# Designing a minibinder for a plant Cu-Zn superoxide dismutase

How does a small helical protein grip a surface made of loops and strands, where a few hydrophobic side chains lie among many polar and charged ones? Covering the hydrophobic groups is generally favorable, but every polar group that gets buried gives up water and needs a new partner. That is the problem a 68-residue minibinder faces on this Cu-Zn superoxide dismutase from Pentapetalae, a group of flowering plants.

Target sequence: MIMKLMVEINKRQIRRATGVGIKMGGLKAVAVITGGESSVKGSLQFFQEANGVTHVSGKITGLKPGLHGFHIHALGDTTNGCISTGPHFNPLKNDHGAPQDDVRHAGDLGNIVAGEDGIANVSIEDKHIPLIGQHSILGRAVVIHADPDDLGRGGHELSKTTGNAGARVGCGVIGLQSSV

Starting binder sequence: DLAKMDRFEVFQYAAQRMQYAYGSGNPKKFRRFVRKLARKFPSAEQRRVLRRLGRRNVRTIEAKERRQ

Computed backbone of the complex, before any changes:
């Protein structure tokens, strides 16, 4: 009885989210990015298509020009700024890699690019960051790093764990998007 | 078409192409890659954008080598 009710509640929540997802019919999520003491701020939208591809789009400002490591971290815990978000989301316990690698963390989204004005216009498609199911990224965090992600190829001791991407300069919890 | 890219488009294109060369962790190879990439752009301004981004990435590679 209780298990059946919990399944029905979850189905209703999924239907409401996808129903608000307009004519594309997918589940939506958002993250508000803050940097604490850094100037980094912005927002990201996550939209999962029926085929399982998740689109990540949005605008981040206050970044140093250039490449910034961009990852889903395991915990939506920002009680100690971005530090408390934990390691990369890695449910399959793989080594760090590039988004196009077969061997990668689920959260390995590569780099975003900030222009000379410090603005990154994010547009990413990925099949490893679903909004539903056992490996859902809902309730986890997206984190932006100070340095480029070396995509697991840098030959550094950190290349296979963090991509040697350095400090966490902005982060946000990934939650369900409002319909209003 | 590379010749028609404005400086924002050049920066985006260059950053995307540089990320794998950055991953080699070798500043000499990275500098060589940046030179070859810059030659594909006809405008001096486009090439300056590329070289500025390239120098920033080289400094990051070198700084990380000195730490370990």
């Amino acid at each position: 009885m209780i298990m059946k009710l919990m399944v029905e509640i979850n189905k209703r929540q999924i239907r409401r989210a996808t129903g608000v997802g307009i004519k594309m019919g997918g589940l939506k999520a958002v993250a508000v990015i803050t940097g604490g003491e850094s100037s980094v701020k912005g927002s990201l939208q996550f939209f999962q298509e029926a085929n399982g591809v998740t689109h990540v789009s949005g605008k981040i400002t206050g970044l140093k020009p250039g490449l910034h490591g961009f990852h889903i971290h395991a915990l939506g815990d920002t009680t100690n700024g971005c530090i408390s978000t934990g390691p990369h989301f890695n449910p399959l316990k793989n080594d760090h890699g590039a988004p196009q690698d077969d061997v990668r963390h689920a959260g390995d989204l590569g780099n975003i690019v900030a222009g000379e004005d410090g603005i990154a216009n994010v547009s990413i498609e990925d099949k490893h960051i679903p909004l539903i199911g056992q490996h859902s990224i809902l309730g986890r965090a997206v984190v932006i790093h100070a340095d480029p992600d070396d995509l697991g190829r840098g030959g550094h001791e950190l290349s296979k764990t963090t991509g040697n991407a350095g400090a966490r300069v902005g982060c946000g919890v990934i939650g369900l998007q409002s319909s209003v | 078409d590379l010749a028609k890219m404005d400086r924002f488009e050049v920066f985006q294109y260059a950053a995307q192409r540089m990320q794998y060369a950055y991953g080699s962790g070798n500043p000499k190879k990275f500098r060589r890659f940046v030179r070859k990439l810059a030659r594909k752009f006809p405008s001096a301004e486009q090439r300056r954008v590329l070289r500025r981004l390239g120098r920033r990435n080289v400094r990051t590679i070198e700084a990380k080598e000195r730490r370990q």

The structures and binding effects described here are a prediction model's plausible guesses, and none has been measured.

The binder meets the target with its first and third helices. Each variant is made from, and compared with, the baseline, meaning the best design up to that point.

## Arginine 7 to asparagine

Binder Arg7, in the first helix, forms a salt bridge with target Glu116. What happens when a short, neutral asparagine takes its place?

The mutation is predicted to diminish binding, and the baseline stays. No reliable pose emerges, so the loss of charge pairing is only a likely explanation.

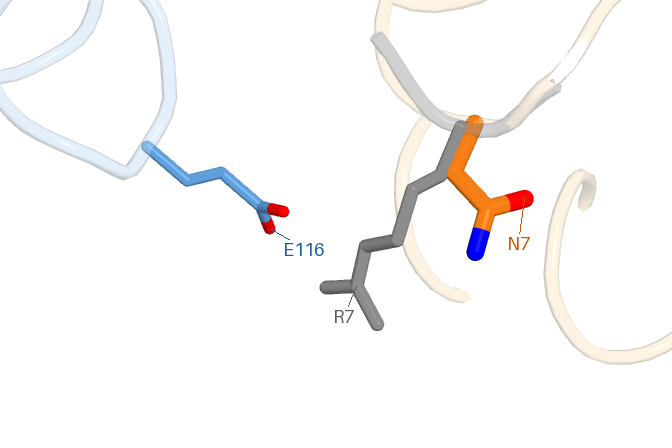
Arginine 7 to asparagine, laid onto the earlier pose near target Glu116, with the old side chain gray, the new one orange and target residues blue. Throughout, dashed lines are the polar contacts of just the one model drawn; the text follows the consensus of the predictions, so the two can differ.

## Glycine 23 to glutamate

Further along the first helix, binder Gly23 makes a backbone-to-backbone hydrogen bond with target Gly154. How does glutamate fare here?

The predicted effect is strongly negative, and the binder's placement becomes uncertain. A long acidic side chain may crowd this loop and repel target Asp150.

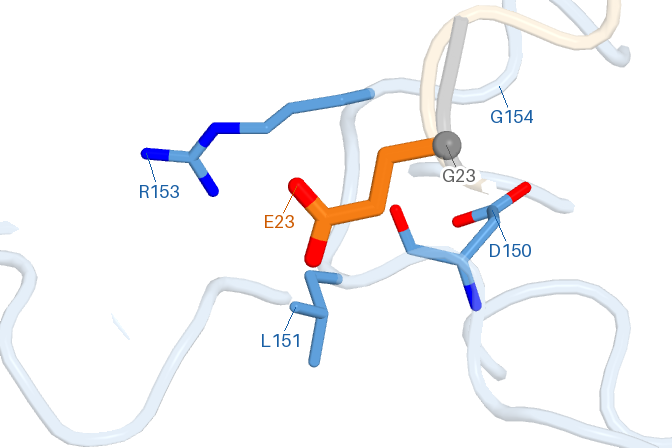
Glycine 23 to glutamate, laid onto the earlier pose beside target Asp150, Leu151, Arg153 and Gly154.

## Phenylalanine 11 to aspartate

The ring of binder Phe11, in the first helix, lies across target Pro65, Gly66, Val113, Gly115 and Glu116. What does aspartate do in its place?

It is predicted to diminish binding, with no dependable pose to inspect. Presumably a carboxylate is a poor match for a largely nonpolar patch bordered by an acidic residue.

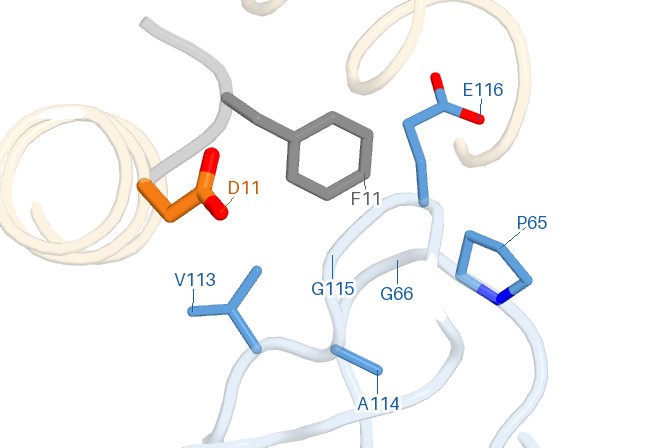
Phenylalanine 11 to aspartate, with target Pro65, Gly66 and Val113 through Glu116.

## Threonine 60 to arginine

Binder Thr60, in the third helix, rests against target Asp147. What follows from putting arginine next to that acid?

The predicted effect is negative. The model cannot settle on a pose, but the bulk of arginine may outweigh any attraction between the charges.

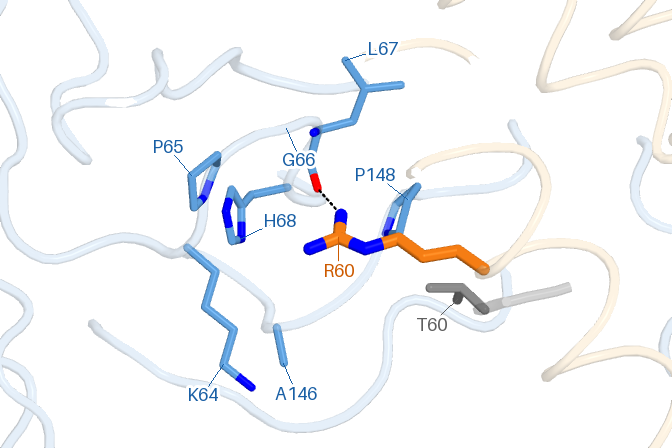
Threonine 60 to arginine, with the target's Lys64 through His68, Ala146 and Pro148.

## Alanine 15 to glutamine

In the middle of the first helix, binder Ala15 touches target Leu67 and Val113. How does the longer, polar glutamine compare?

Binding is predicted to diminish, and the new contacts are uncertain. A methyl group probably fits against these hydrophobic side chains more easily than an amide that needs room and hydrogen bond partners.

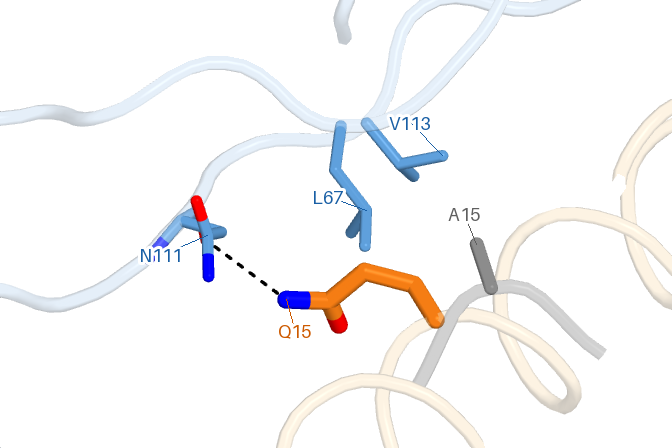
Alanine 15 to glutamine, with target Leu67, Asn111 and Val113.

## Tyrosine 22 to arginine and arginine 56 to tryptophan

Binder Tyr22, in the first helix, leans on target Pro148 and Asp150. Binder Arg56, in the third, touches target Pro65 and hydrogen bonds to its backbone. What if they become arginine and tryptophan, respectively?

Together they are predicted to diminish binding sharply, leaving no trustworthy pose. Either could disturb the packing against a target proline, and their effects cannot be separated.

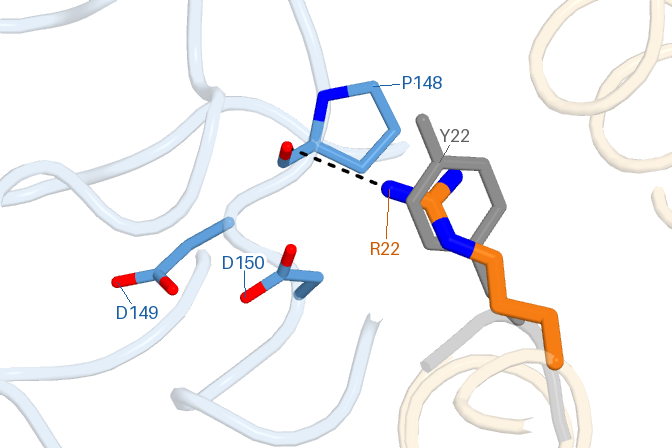
Tyrosine 22 to arginine, with target Pro148, Asp149 and Asp150.

## Lysine 64 to asparagine

Binder Lys64, late in the third helix, lies against target Asp147 and Asn164, forming a salt bridge with the former and a hydrogen bond to the backbone of the latter. What comes of asparagine here?

The predicted effect is large and negative. Although the pose is unresolved, asparagine lacks the charge for the salt bridge and probably the reach for the hydrogen bond.

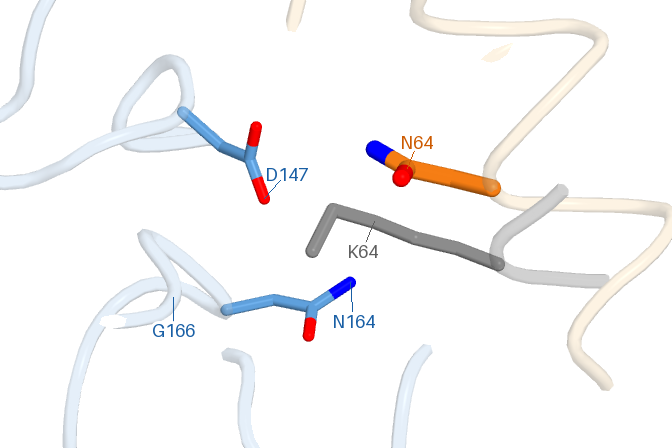
Binder lysine 64 to asparagine, with target Asp147, Asn164 and Gly166.

## Phenylalanine 8 to glutamine

Binder Phe8, in the first helix, only grazes target Asn121. What does exchanging its ring for glutamine do?

The mutation is predicted to boost binding, and Gln8 enters the baseline. It too only brushes Asn121, while binder Arg7 now nestles against target Glu116. These contacts explain little, though a polar side chain may suit this edge of the interface.

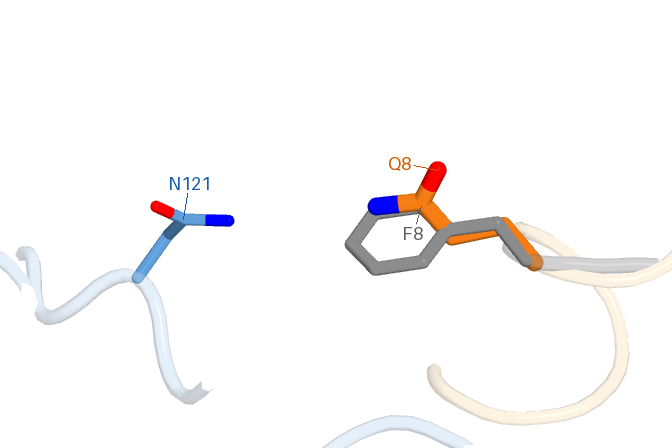
Phenylalanine 8 to glutamine, beside target Asn121.

## Phenylalanine 11 to tyrosine and tyrosine 22 to methionine

Binder Phe11 covers the patch around target Val113, and binder Tyr22 meets target Pro148 and Asp150. What happens when the first gains a hydroxyl and the second becomes a flexible methionine?

The pair has a strongly negative predicted effect and yields no convincing pose. A buried hydroxyl or a lost ring against proline could be responsible, but neither is tested alone.

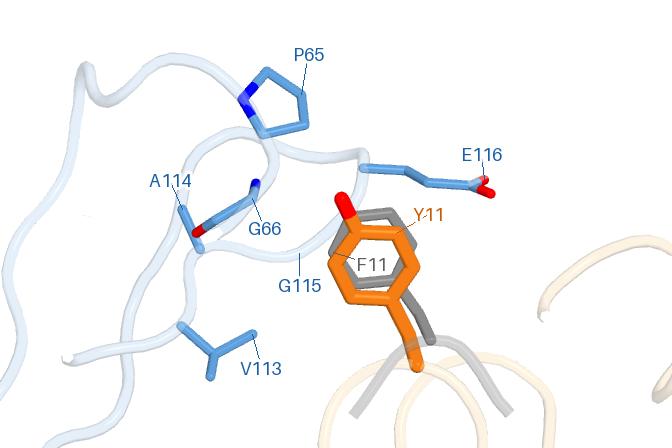
Phenylalanine 11 to tyrosine, with target Pro65, Gly66 and Val113 through Glu116.

## Arginine 56 to histidine

In the current baseline, binder Arg56 rests on target Pro65. How does a compact histidine ring compare?

It is predicted to diminish binding greatly. His56 touches target Pro65 and Glu116, hydrogen bonding to the latter, and binder Asn57 reaches target Leu67. However, binder Arg7 loses its packing and salt bridge with Glu116, and binder Phe11 leaves Pro65. The losses among neighbors may outweigh the local gain.

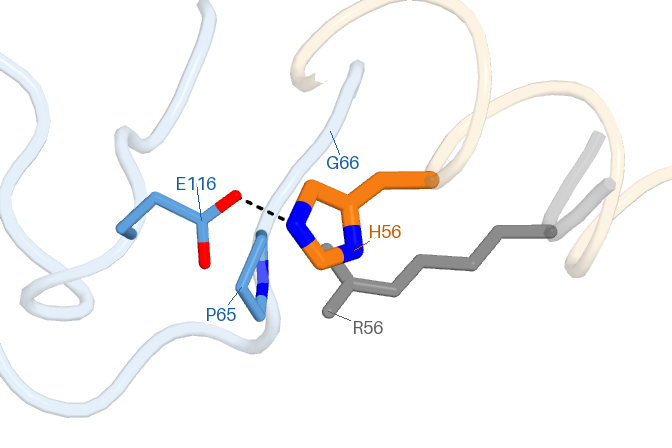
Arginine 56 to histidine, with target Pro65, Gly66 and Glu116.

## Lysine 64 to arginine

Binder Lys64 links target Asp147 with the backbone of target Asn164. What does arginine, with the same charge and a different shape, do there?

The predicted effect is strongly negative. Arg64 keeps the salt bridge and its contacts with Asn164, but no longer packs against Asp147. Its broad tip may fit less well, though so small a change hardly explains the size of the drop.

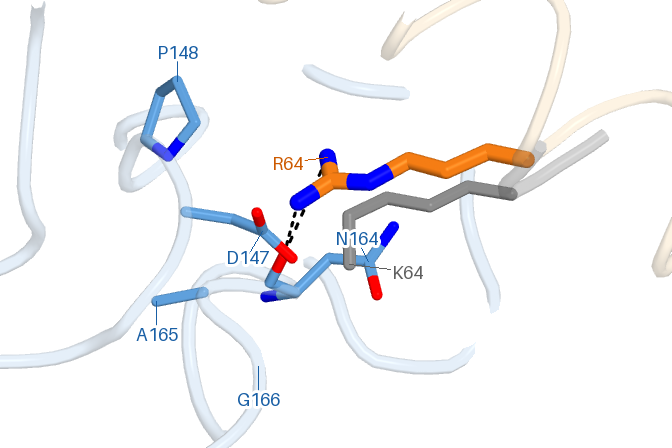
Binder lysine 64 to arginine, with target Asp147, Pro148 and Asn164 through Gly166.

## Glutamine 19 to alanine

Binder Gln19, in the first helix, lies against target Leu67 and Leu151 and hydrogen bonds to target Asn111. What if it is trimmed to alanine?

Predicted binding diminishes steeply, and the binder cannot be placed with confidence. A methyl group cannot make the hydrogen bond and probably leaves a gap beside the leucines.

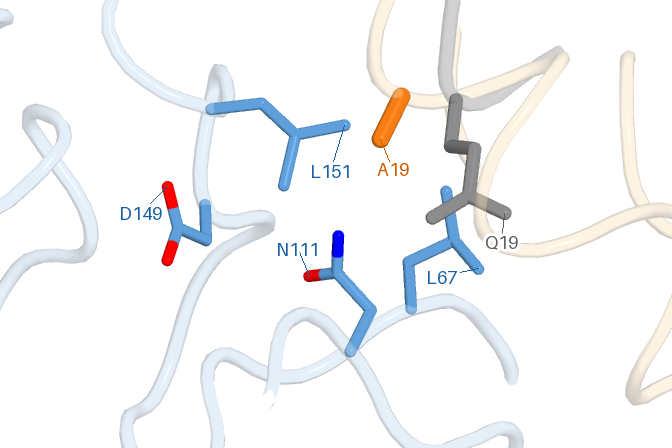
Glutamine 19 to alanine, with target Leu67, Asn111, Asp149 and Leu151.

## Phenylalanine 11 to leucine

Binder Phe11 still spans target Pro65, Gly66, Val113, Gly115 and Glu116. How does leucine, smaller but also hydrophobic, fare?

It is predicted to boost binding, so Leu11 joins Gln8 in the baseline. Leu11 touches only Val113. Binder Gln8 now packs against and hydrogen bonds to target Asn121, and binder Gln12 leaves Val113 to bond with the Asn121 backbone. Binder Arg7 loses its hold on Glu116. The smaller side chain may let the helix settle toward Asn121, making up for that salt bridge.

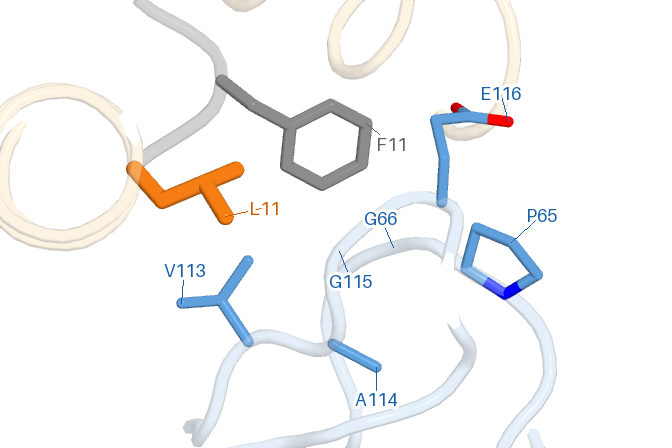
Phenylalanine 11 to leucine, with target Pro65, Gly66 and Val113 through Glu116.

## Glutamine 19 to valine and glycine 23 to lysine

Binder Gln19 now hydrogen bonds to the side chain and backbone of target Asn111 and touches target Leu151, while binder Gly23 bonds to target Gly154. What do valine and lysine bring in their places?

Their joint predicted effect is strongly negative, with no clear pose. Losing the amide and crowding the loop are both plausible causes, in line with the earlier mutations at these positions.

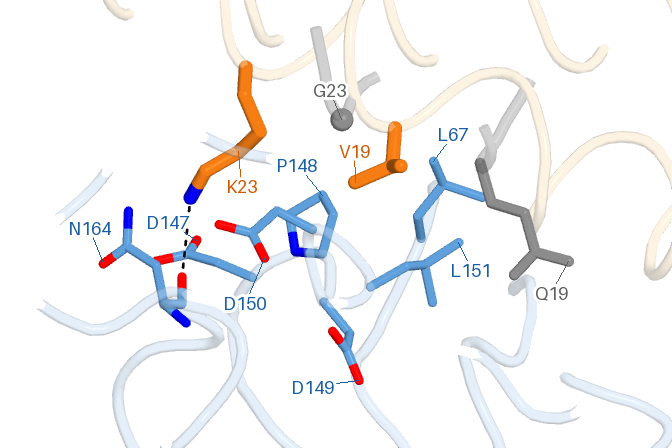
Glutamine 19 to valine and glycine 23 to lysine, with target Leu67, Asp147 through Leu151 and Asn164.

## Threonine 60 to arginine, alongside Gln8 and Leu11

Binder Thr60 now sits against target Asp147 and Pro148. How does arginine behave on this baseline?

It is predicted to diminish binding severely. Arg60 hydrogen bonds to the backbone of target Pro65, Leu67 and Ala146, and the pose shifts. The first helix picks up contacts with target Leu67, Pro99 and Gln100, but binder Gln19 loses its side-chain bond to target Asn111 and its contact with Leu151, and binder Gln8 stops packing against target Asn121. Accommodating arginine seems to displace the binder.

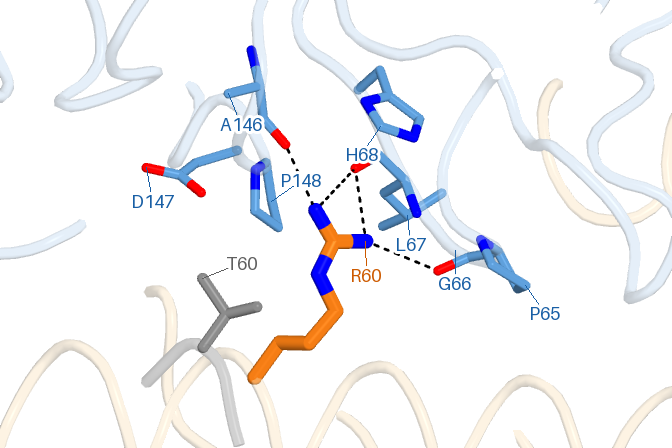
Threonine 60 to arginine, with target Pro65 through His68 and Ala146 through Pro148.

## Tyrosine 20 to alanine

Binder Tyr20, in the first helix, contacts target Ala98, Leu151 and Arg153 and hydrogen bonds to target Gln100. What follows when it becomes alanine?

The predicted effect is negative. Ala20 scarcely reaches Gln100, and the binder moves, gaining hydrogen bonds to the backbone of target Ile119 and Ser123. Meanwhile binder Gln19 loses a bond to target Asn111, and binder Tyr22 leaves target Pro148. The ring of Tyr20 probably helps hold the helix in position.

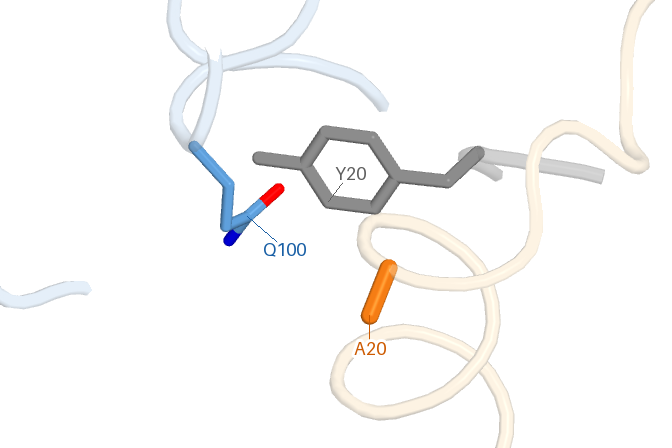
Tyrosine 20 to alanine near target Gln100, with the old binder laid onto the new pose.

## Arginine 56 to histidine, alongside Gln8 and Leu11

Binder Arg56 now touches target Pro65 and forms a salt bridge with target Glu116. What does histidine do in this setting?

It is predicted to boost binding greatly, and His56 is carried forward. As before, it lies against Pro65 and Glu116 and hydrogen bonds to the latter, but now nothing is lost elsewhere. The two backgrounds differ only at binder position 11. With leucine there, binder Arg7 has already released Glu116, so histidine may engage it without the earlier cost.

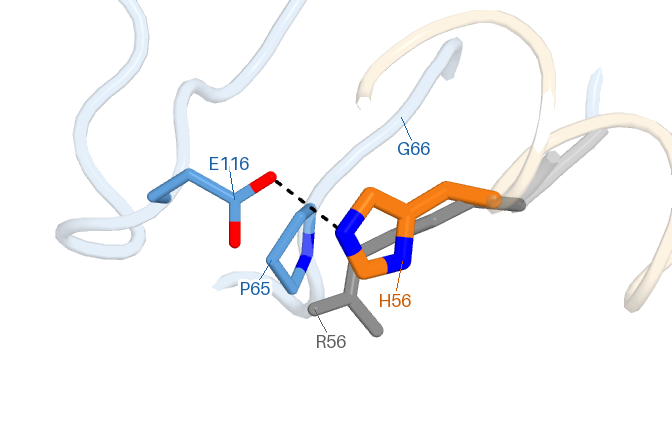
Arginine 56 to histidine, with target Pro65, Gly66 and Glu116.

## Glycine 23 to alanine and leucine 50 to valine

Binder Gly23 bonds to the backbone of target Gly154, while binder Leu50, in the third helix, has no lasting contact with the target. What if they become alanine and valine?

The predicted effect is positive, and both join the baseline. Ala23 tucks against target Asp150 and Arg153 in place of the backbone bond, while Val50 makes no stable contact. Binder Tyr20 loses target Ala98, and binder Tyr22 loses Asp150. A methyl group may fit where longer side chains would not, but neither mutation can be credited alone.

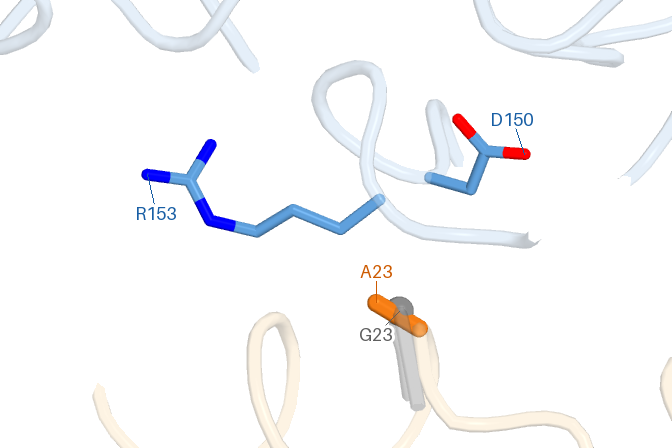
Glycine 23 to alanine, with target Asp150 and Arg153.

## The resulting design

The best design of the series carries Gln8, Leu11, Ala23, Val50 and His56, which together are predicted to boost binding greatly over the start. Its interface is modelled with confidence.

Final binder sequence: DLAKMDRQEVLQYAAQRMQYAYASGNPKKFRRFVRKLARKFPSAEQRRVVRRLGRHNVRTIEAKERRQ

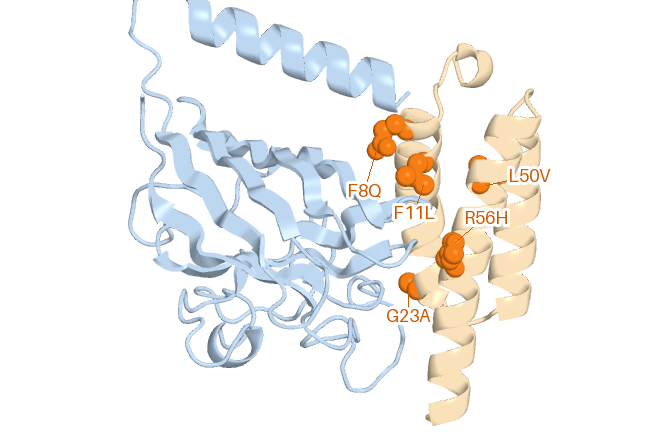
The whole final complex, with the target pale blue, the binder pale orange and the side chains that differ from the start as orange spheres.

## What this target wants from a binder

Along the binder's first helix, the predictions favor modest hydrophobic side chains, Leu11 and Ala15, against target Val113. Amides flank them: binder Gln8 and Gln12 bond to target Asn121, and binder Gln19 to target Asn111. Binder Tyr20 covers target Leu151 and Arg153 while bonding to Gln100, and binder Tyr22 rests on target Pro148. Binder position 23 does best when small.

In the third helix, they favor a compact Thr60 beside target Asp147 and Pro148, and specifically lysine at binder position 64 to join target Asp147 and Asn164. Binder His56 is favored against target Pro65 and Glu116 when position 11 is leucine, but not when it is phenylalanine. Binder Leu53 and Asn57 also contact the stretch at target Gly66 and Leu67, though no variant tests them.

The predictions argue against an acid at binder position 11, long side chains at 15, 23 and 60, and trimming Gln19 or Tyr20. They also favor judging each mutation among its neighbors, since a new hydrogen bond can come at the expense of contacts elsewhere.